Scientist: The target is small ribosomal subunit protein bS6 from Chloroflexus.

Target sequence: MRDRRREYELVIIISPLFANEEGITANIDRVKQTVEQLGGQVNTVSQSSPWGRRKLAYPIREYVTGEASRRSFTEGYYVFFTLTLSASKVAELDRAIRLNDNVLRHLLVLVEDKEVQSSLVEPVEPESEEEPALSDE

Starting minibinder: MKEIEVDGTTYRVEELEGNIIRVESDDGVELRLPFDKDKISKRSNPALPDYSSGKYKDSAEYAKSKGLSRDSEEYQKFFSAAFEYLIEEYDNR

This is the structural model for those sequences.
Amino acid sequence: MRDRRREYELVIIISPLFANEEGITANIDRVKQTVEQLGGQVNTVSQSSPWGRRKLAYPIREYVTGEASRRSFTEGYYVFFTLTLSASKVAELDRAIRLNDNVLRHLLVLVEDKEVQSSLVEPVEPESEEEPALSDE
Amino acid sequence: MKEIEVDGTTYRVEELEGNIIRVESDDGVELRLPFDKDKISKRSNPALPDYSSGKYKDSAEYAKSKGLSRDSEEYQKFFSAAFEYLIEEYDNR
């Protein structure tokens, strides 16, 4: 089995307890550093609509360090990432995010765009490149 | 099926067979997002469904037909709606 680099989409919700400018920056950098340490690359980071500071559609209940009972969070700071990473490393990325106390929830999704036979949007210019003049059969 | 609001737009979200989230806007445009309901991670997505069946388009087909990138706000709103659904259904992970 080949260890192919794949594209992923990741959204995290940063806890409002840590969502000041420094906390947001630190957590974005932490994701970037983790991806890079695993041999991958973060391609884009988005905080603009629909992301950023938002009310949650449904409350999240979570323990806060130093508190005996769960708090109900009705808001969080959303950050969206696109990234490239070897498929064999994705579980390690997922674990690193799960262990980050600043992140309430996350979703990491494989992008299914490697459908070689049916995936081609006609590029404007590369059509004149090294394409075989004629397929034999 | 649940309704999820993202920035004033309402999306209808439902879970399909094979660990697929279907997100549909009022336009009838849809996103289909594979997921692992136990881990909210798509590393184990079992199979890409046949998006050409039925009367609706998957998110990839829609994006290609409209020239949308995965960086676009319109695409990302669908993804956000799927995420909100998963939080509600599988919170406490």

Colleague: Every structure and effect here is predicted, and none is measured.

Scientist: The first round is F83N. What happens without the binder's Phe83, a helix residue lying against target Val11, Ile13, Tyr78, Arg105, His106 and Leu107?

Colleague: The predicted effect is strongly negative, and no reliable pose emerges. Small, polar asparagine probably cannot cover this largely hydrophobic patch.

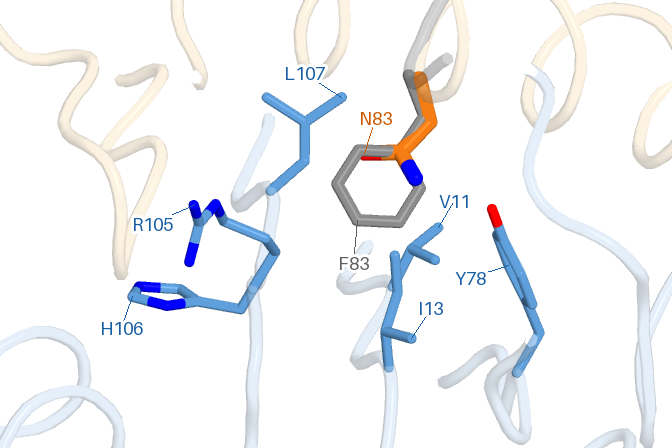
F83N, with the old side chain gray, the new one orange, and target residues including Val11, Ile13 and Tyr78 blue. In every panel, a dashed line is a polar contact in that particular model; the text goes by what most predictions agree on, which may be fewer bonds.

Scientist: And F83W/E84D? Next to Phe83, binder Glu84 forms a salt bridge with target Arg54 and a hydrogen bond with Tyr78.

Colleague: The predicted effect is negative, again without a dependable pose, so the start remains the current lead. Tryptophan may be too bulky or aspartate too short; this round cannot separate them.

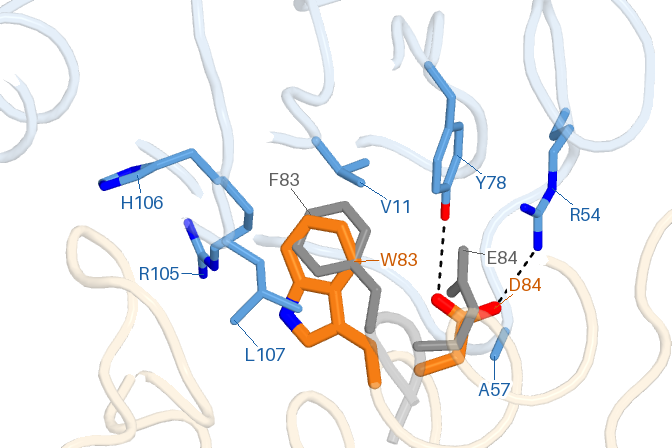
F83W/E84D near target Val11, Arg54, Tyr78 and Leu107.

Scientist: What about N45F/D58T? Neither Asn45, on a binder strand, nor Asp58, in a loop, touches the target consistently.

Colleague: The predicted effect is strongly positive, making this the current lead. The binder repositions, with Phe45 against target Arg105 and its backbone hydrogen-bonded to those of His106 and Leu108. Binder Thr58 touches target Val111 and bonds to its backbone, while binder Arg43 and Ser44 gain bonds to target His106 and Asp94, respectively. Phenylalanine may favor strand pairing, and threonine removes a charge near an acidic target loop, but neither can be credited alone.

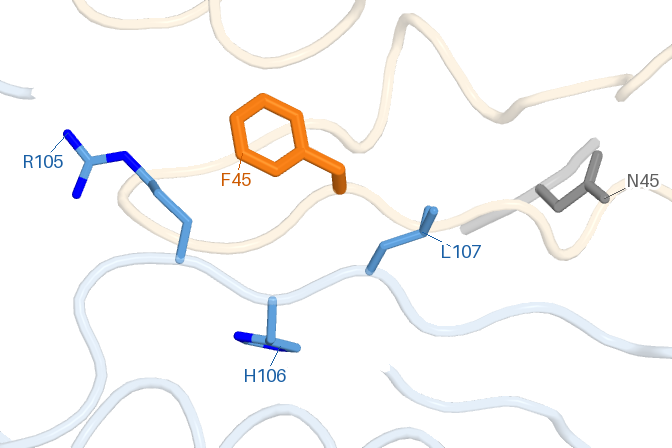
N45F beside target Arg105, His106 and Leu107, with the old binder overlaid on the new pose.

Scientist: How does F83W fare by itself, on the hydrophobic patch Phe83 covers?

Colleague: It has a strongly negative predicted effect. Tryptophan reaches the same target residues, but binder Leu33, Ser44 and Phe45 lose contacts. The larger ring plausibly disturbs the fit elsewhere.

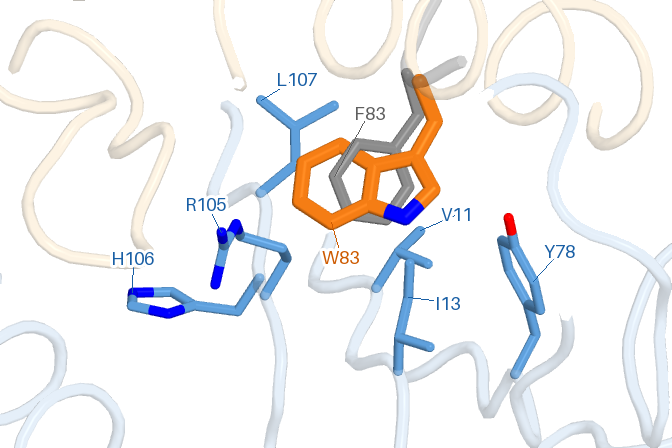
F83W among target Val11, Ile13, Tyr78 and Leu107.

Scientist: Next is A47I/N92E. Binder Ala47 pairs with the backbone of target Leu108 and Leu110 and touches Val109; binder Asn92, in a loop, grazes target Arg70 and Arg105.

Colleague: The predicted effect is about neutral, so the current lead stays. Ile47 keeps the pairing and adds target Leu107, while Glu92 only brushes target Arg70. Packing lost at binder Leu33, Leu48 and Thr58 may offset the gain.

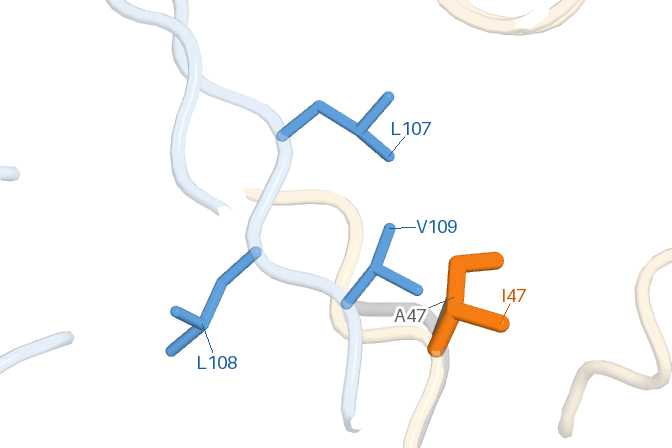
A47I alongside target Leu107, Leu108 and Val109.

Scientist: What does R43E do? The binder's loop residue Arg43 forms salt bridges with target Glu62 and Asp101 and hydrogen bonds with Arg98 and His106, though it sits near positive Arg105.

Colleague: The predicted effect is negative. The binder shifts, Glu43 merely skims target Asp94, and its neighbors lose contacts. Reversing the charge probably removes an anchor to the acidic residues.

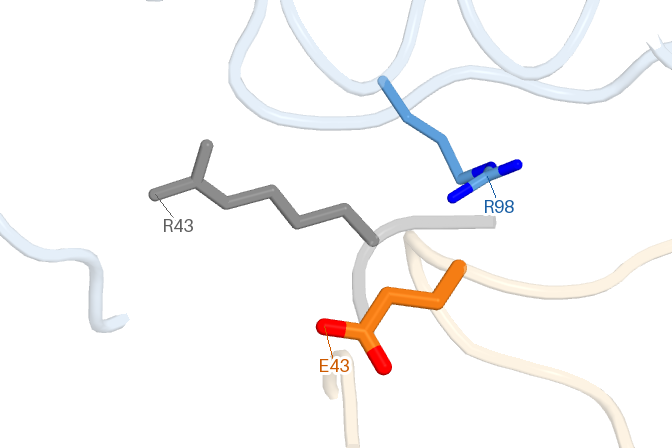
R43E near target Arg98, with the old binder overlaid on the new pose.

Scientist: And Y75I? Tyr75, on the same binder helix as Phe83, rests against target Glu9 and hydrogen-bonds to it.

Colleague: That change is negative in the predictions. Ile75 finds no lasting contact, and the pose moves. Isoleucine lacks tyrosine's reach and hydroxyl, which likely help position the helix.

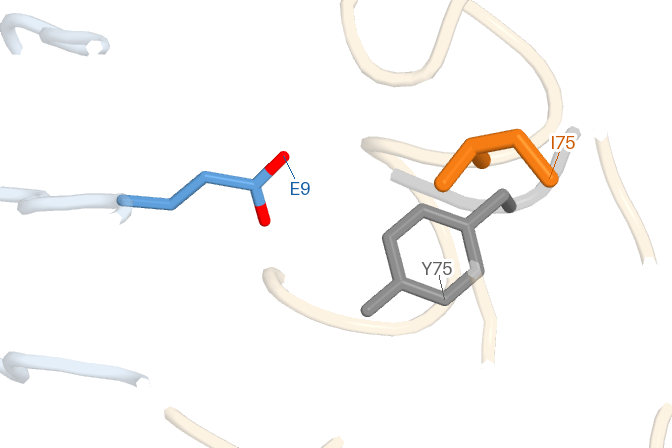
Y75I beside target Glu9.

Scientist: R43Q puts a neutral side chain where arginine bridges to target Glu62 and Asp101. What follows?

Colleague: A negative predicted effect. Gln43 hardly reaches target Arg98, and binder Ala47 loses its backbone pairing. Polarity alone seems no substitute for arginine's charge and length.

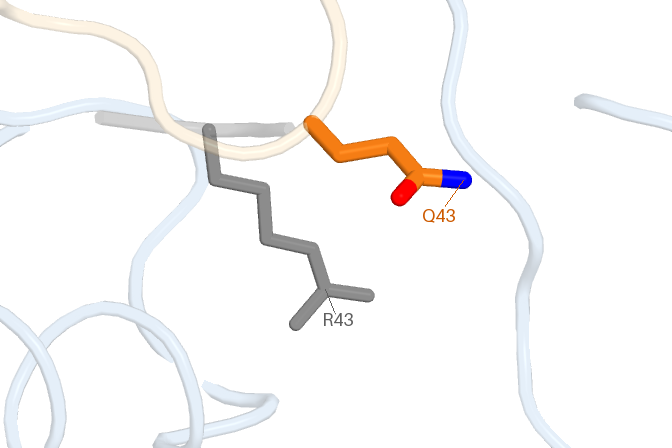
R43Q, with the old binder overlaid on the new pose.

Scientist: What of S44I? On the binder strand, Ser44 hydrogen-bonds to target Asp94 and His106 and touches Arg98.

Colleague: The predicted effect is negative. Ile44 only grazes His106, and binder Arg43 loses bonds to target Glu62 and His106. This polar spot appears to suit a small hydroxyl better than a branched hydrocarbon.

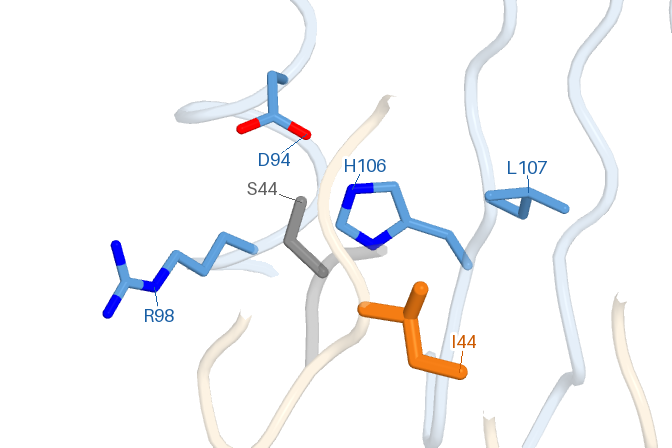
S44I among target Asp94, Arg98, His106 and Leu107.

Scientist: Then S59V, in the binder's first helix, where Ser59 makes only glancing contact with target Glu9 and Val109?

Colleague: The predicted effect is positive, and Val59 joins the current lead. It settles against target Val111, while binder Thr58 and Arg70 stop packing there. Valine probably offers that nonpolar side chain a better partner.

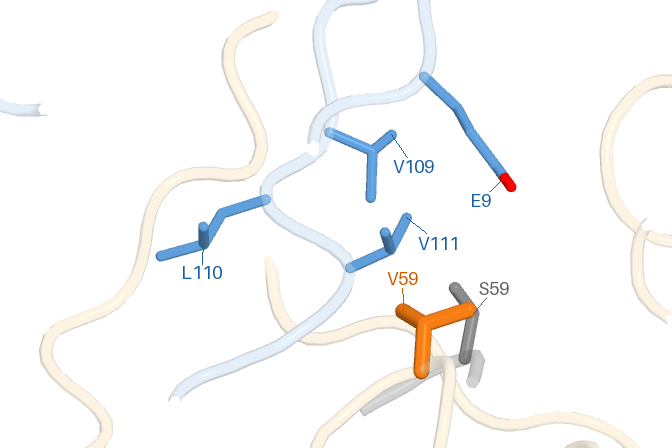
S59V near target Glu9, Val109, Leu110 and Val111.

Scientist: How about F83R/L86M? Phe83 covers the hydrophobic patch, and Leu86, a turn along the binder helix, just brushes target Leu107.

Colleague: The predicted effect is strongly negative, with no trustworthy pose. Burying a charge at position 83 is a likely cause, although methionine's part is not isolated.

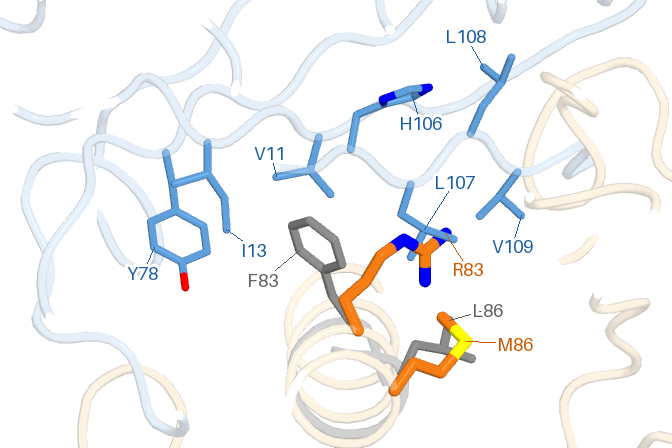
F83R/L86M overlaid on the earlier design's pose, near target Val11, Ile13, Tyr78 and Leu107.

Scientist: And R43L, at the arginine that pairs with target Glu62 and Asp101?

Colleague: The prediction comes out negative. The binder moves, Leu43 scarcely meets target Leu108, and binder Ser44 loses its hydrogen bonds. Like glutamate and glutamine, leucine cannot make those salt bridges, which may steady the adjoining strand.

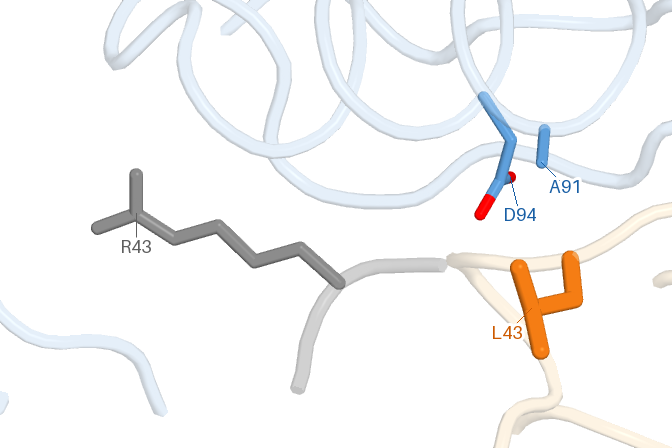
R43L near target Ala91 and Asp94, with the old binder overlaid on the new pose.

Scientist: Y51P/D91I alters binder loops. Tyr51 lies against target Leu110 and Asp113 and bonds to Leu110's backbone; binder Asp91 forms a salt bridge with target Arg105.

Colleague: Together their predicted effect is strongly negative. In an altered pose, Pro51 has no stable contact, and Ile91 touches Arg105 without the charge pairing. Either loss could matter, as could proline's restricted backbone.

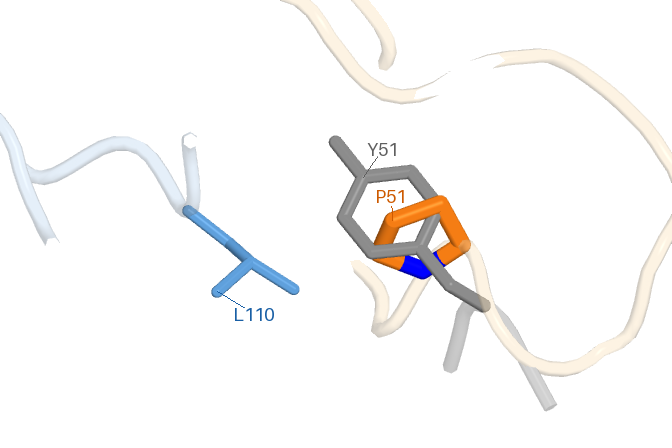
Y51P beside target Leu110, with the old binder overlaid on the new pose.

Scientist: What about E88R, where the binder's helical Glu88 leans on target Tyr58?

Colleague: The predicted effect is essentially neutral, and the change is not kept. Arg88 also leans on Tyr58, while binder Glu84 stops packing against target Ala57. The Tyr58 contact seems to depend little on charge.

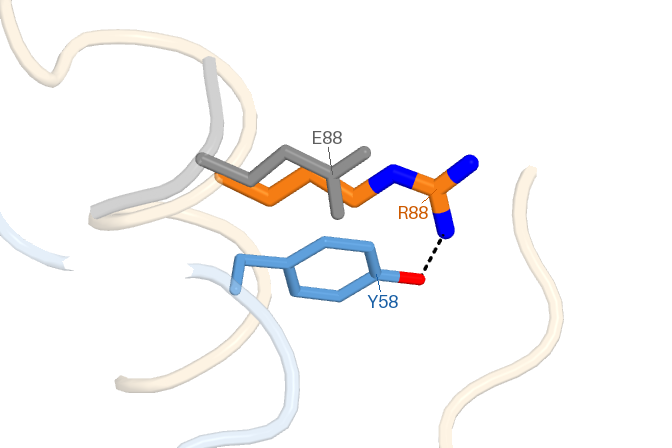
E88R beside target Tyr58.

Scientist: And K42G/Y75E? The binder's loop residue Lys42 skims target Arg98, and its Tyr75 bonds to target Glu9.

Colleague: A large negative effect is predicted. The pose changes, Gly42 grazes target Leu108, Glu75 sits near the like-charged Glu9, and binder Arg43 loses its bridge to target Glu62. Repulsion and a more flexible loop could both contribute.

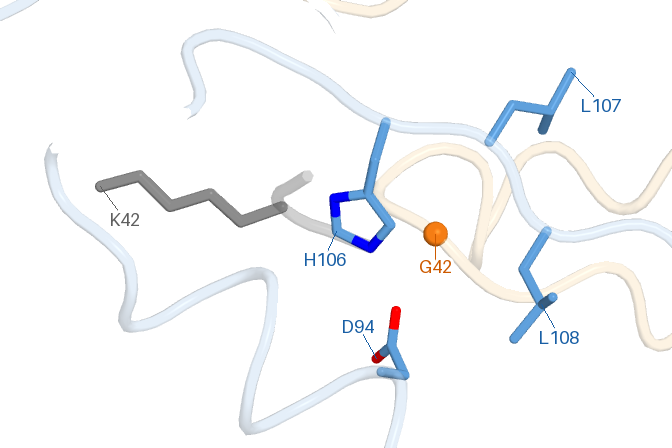
K42G near target Asp94, His106 and Leu108, with the old binder overlaid on the new pose.

Scientist: What happens with S44D, given serine's hydrogen bonds to target Asp94 and His106?

Colleague: The predicted effect is strongly negative. Asp44 gains a salt bridge with target Arg98 but loses those bonds, and the binder shifts, breaking its Arg43 backbone bonds to His106. As with isoleucine, serine's bonding seems hard to replace, and Asp94 may also repel the new charge.

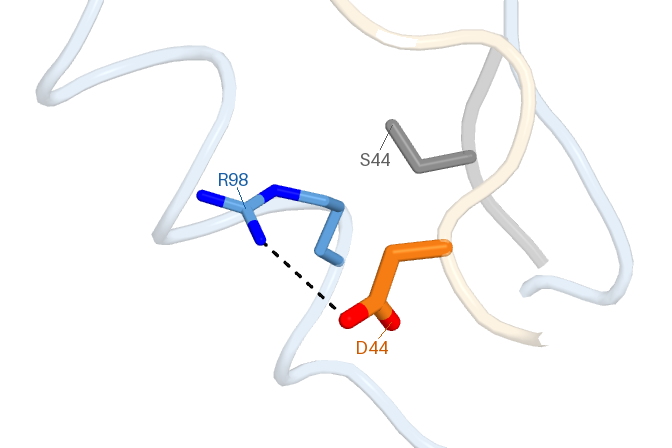
S44D beside target Arg98, with the old binder overlaid on the new pose.

Scientist: How does F79L do? From the binder helix, Phe79 touches target Glu9, Val11, Trp51, Phe80, Leu107 and Val109.

Colleague: Its predicted effect is positive, so this becomes the current lead. Leu79 retains only Phe80 and Leu107. Binder Arg70 regains target Val111 but loses salt bridges, and binder Tyr51 loses a hydrogen bond. Leucine may fit more easily, but the contacts do not explain the gain.

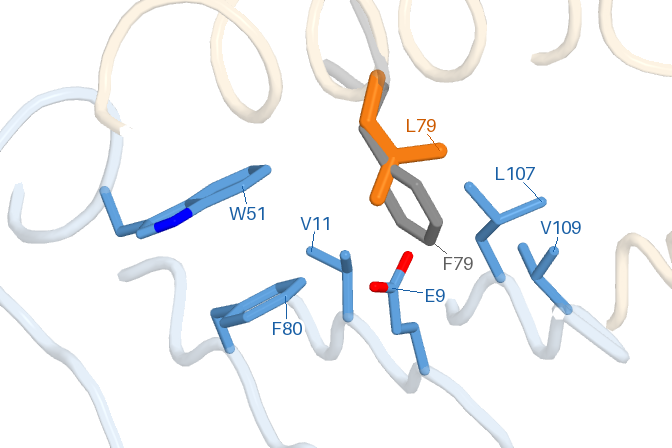
F79L among target Val11, Trp51, Phe80 and Leu107.

Scientist: And A60I? Ala60, in the binder's first helix, shares a backbone hydrogen bond with target Val111.

Colleague: Here the predicted effect is negative. The isoleucine touches Val111, but the bond is gone, perhaps because its bulk holds the backbones apart.

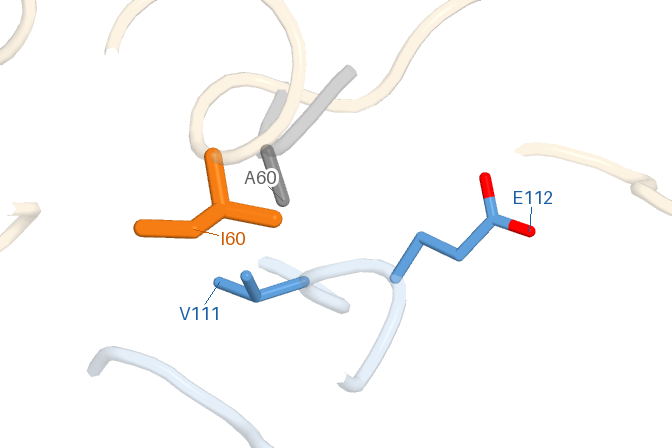
A60I near target Val111 and Glu112, with the old binder overlaid on the new pose.

Scientist: Which design ranks highest overall?

Colleague: The one carrying N45F/D58T/S59V/F79L. Its predicted effect relative to the start is strongly positive, and its interface is modelled with confidence.

Final sequence: MKEIEVDGTTYRVEELEGNIIRVESDDGVELRLPFDKDKISKRSFPALPDYSSGKYKTVAEYAKSKGLSRDSEEYQKFLSAAFEYLIEEYDNR

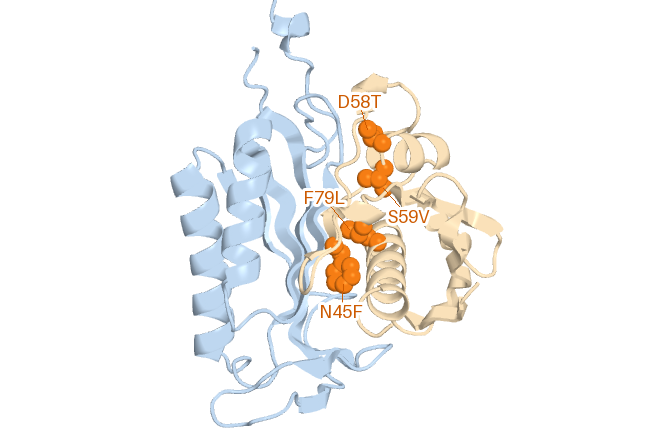
The whole final complex, with the target pale blue, the binder pale orange, and side chains that differ from the start as orange spheres.

Scientist: So what does this target want from a binder?

Colleague: The predictions favor a helix that sets Phe83 and Leu79 on the hydrophobic face of the target's strands. Around them, binder Tyr75 bonds to target Glu9, binder Glu84 to target Arg54, and binder Asp91 to target Arg105. Position 88 accepts either glutamate or arginine.

They also favor a binder strand, with Phe45 and Ala47, paired along the target's backbone from His106 to Leu110. It is preceded by positively charged Arg43 and small, hydrogen-bonding Ser44. Binder Thr58, Val59 and a small Ala60 meet target Val111.

They disfavor polar or larger residues at 83, losing arginine at 43 or tyrosine at 75, bulk or negative charge at 44, and bulk at 60. In these models, a new side-chain contact seldom makes up for lost backbone pairing.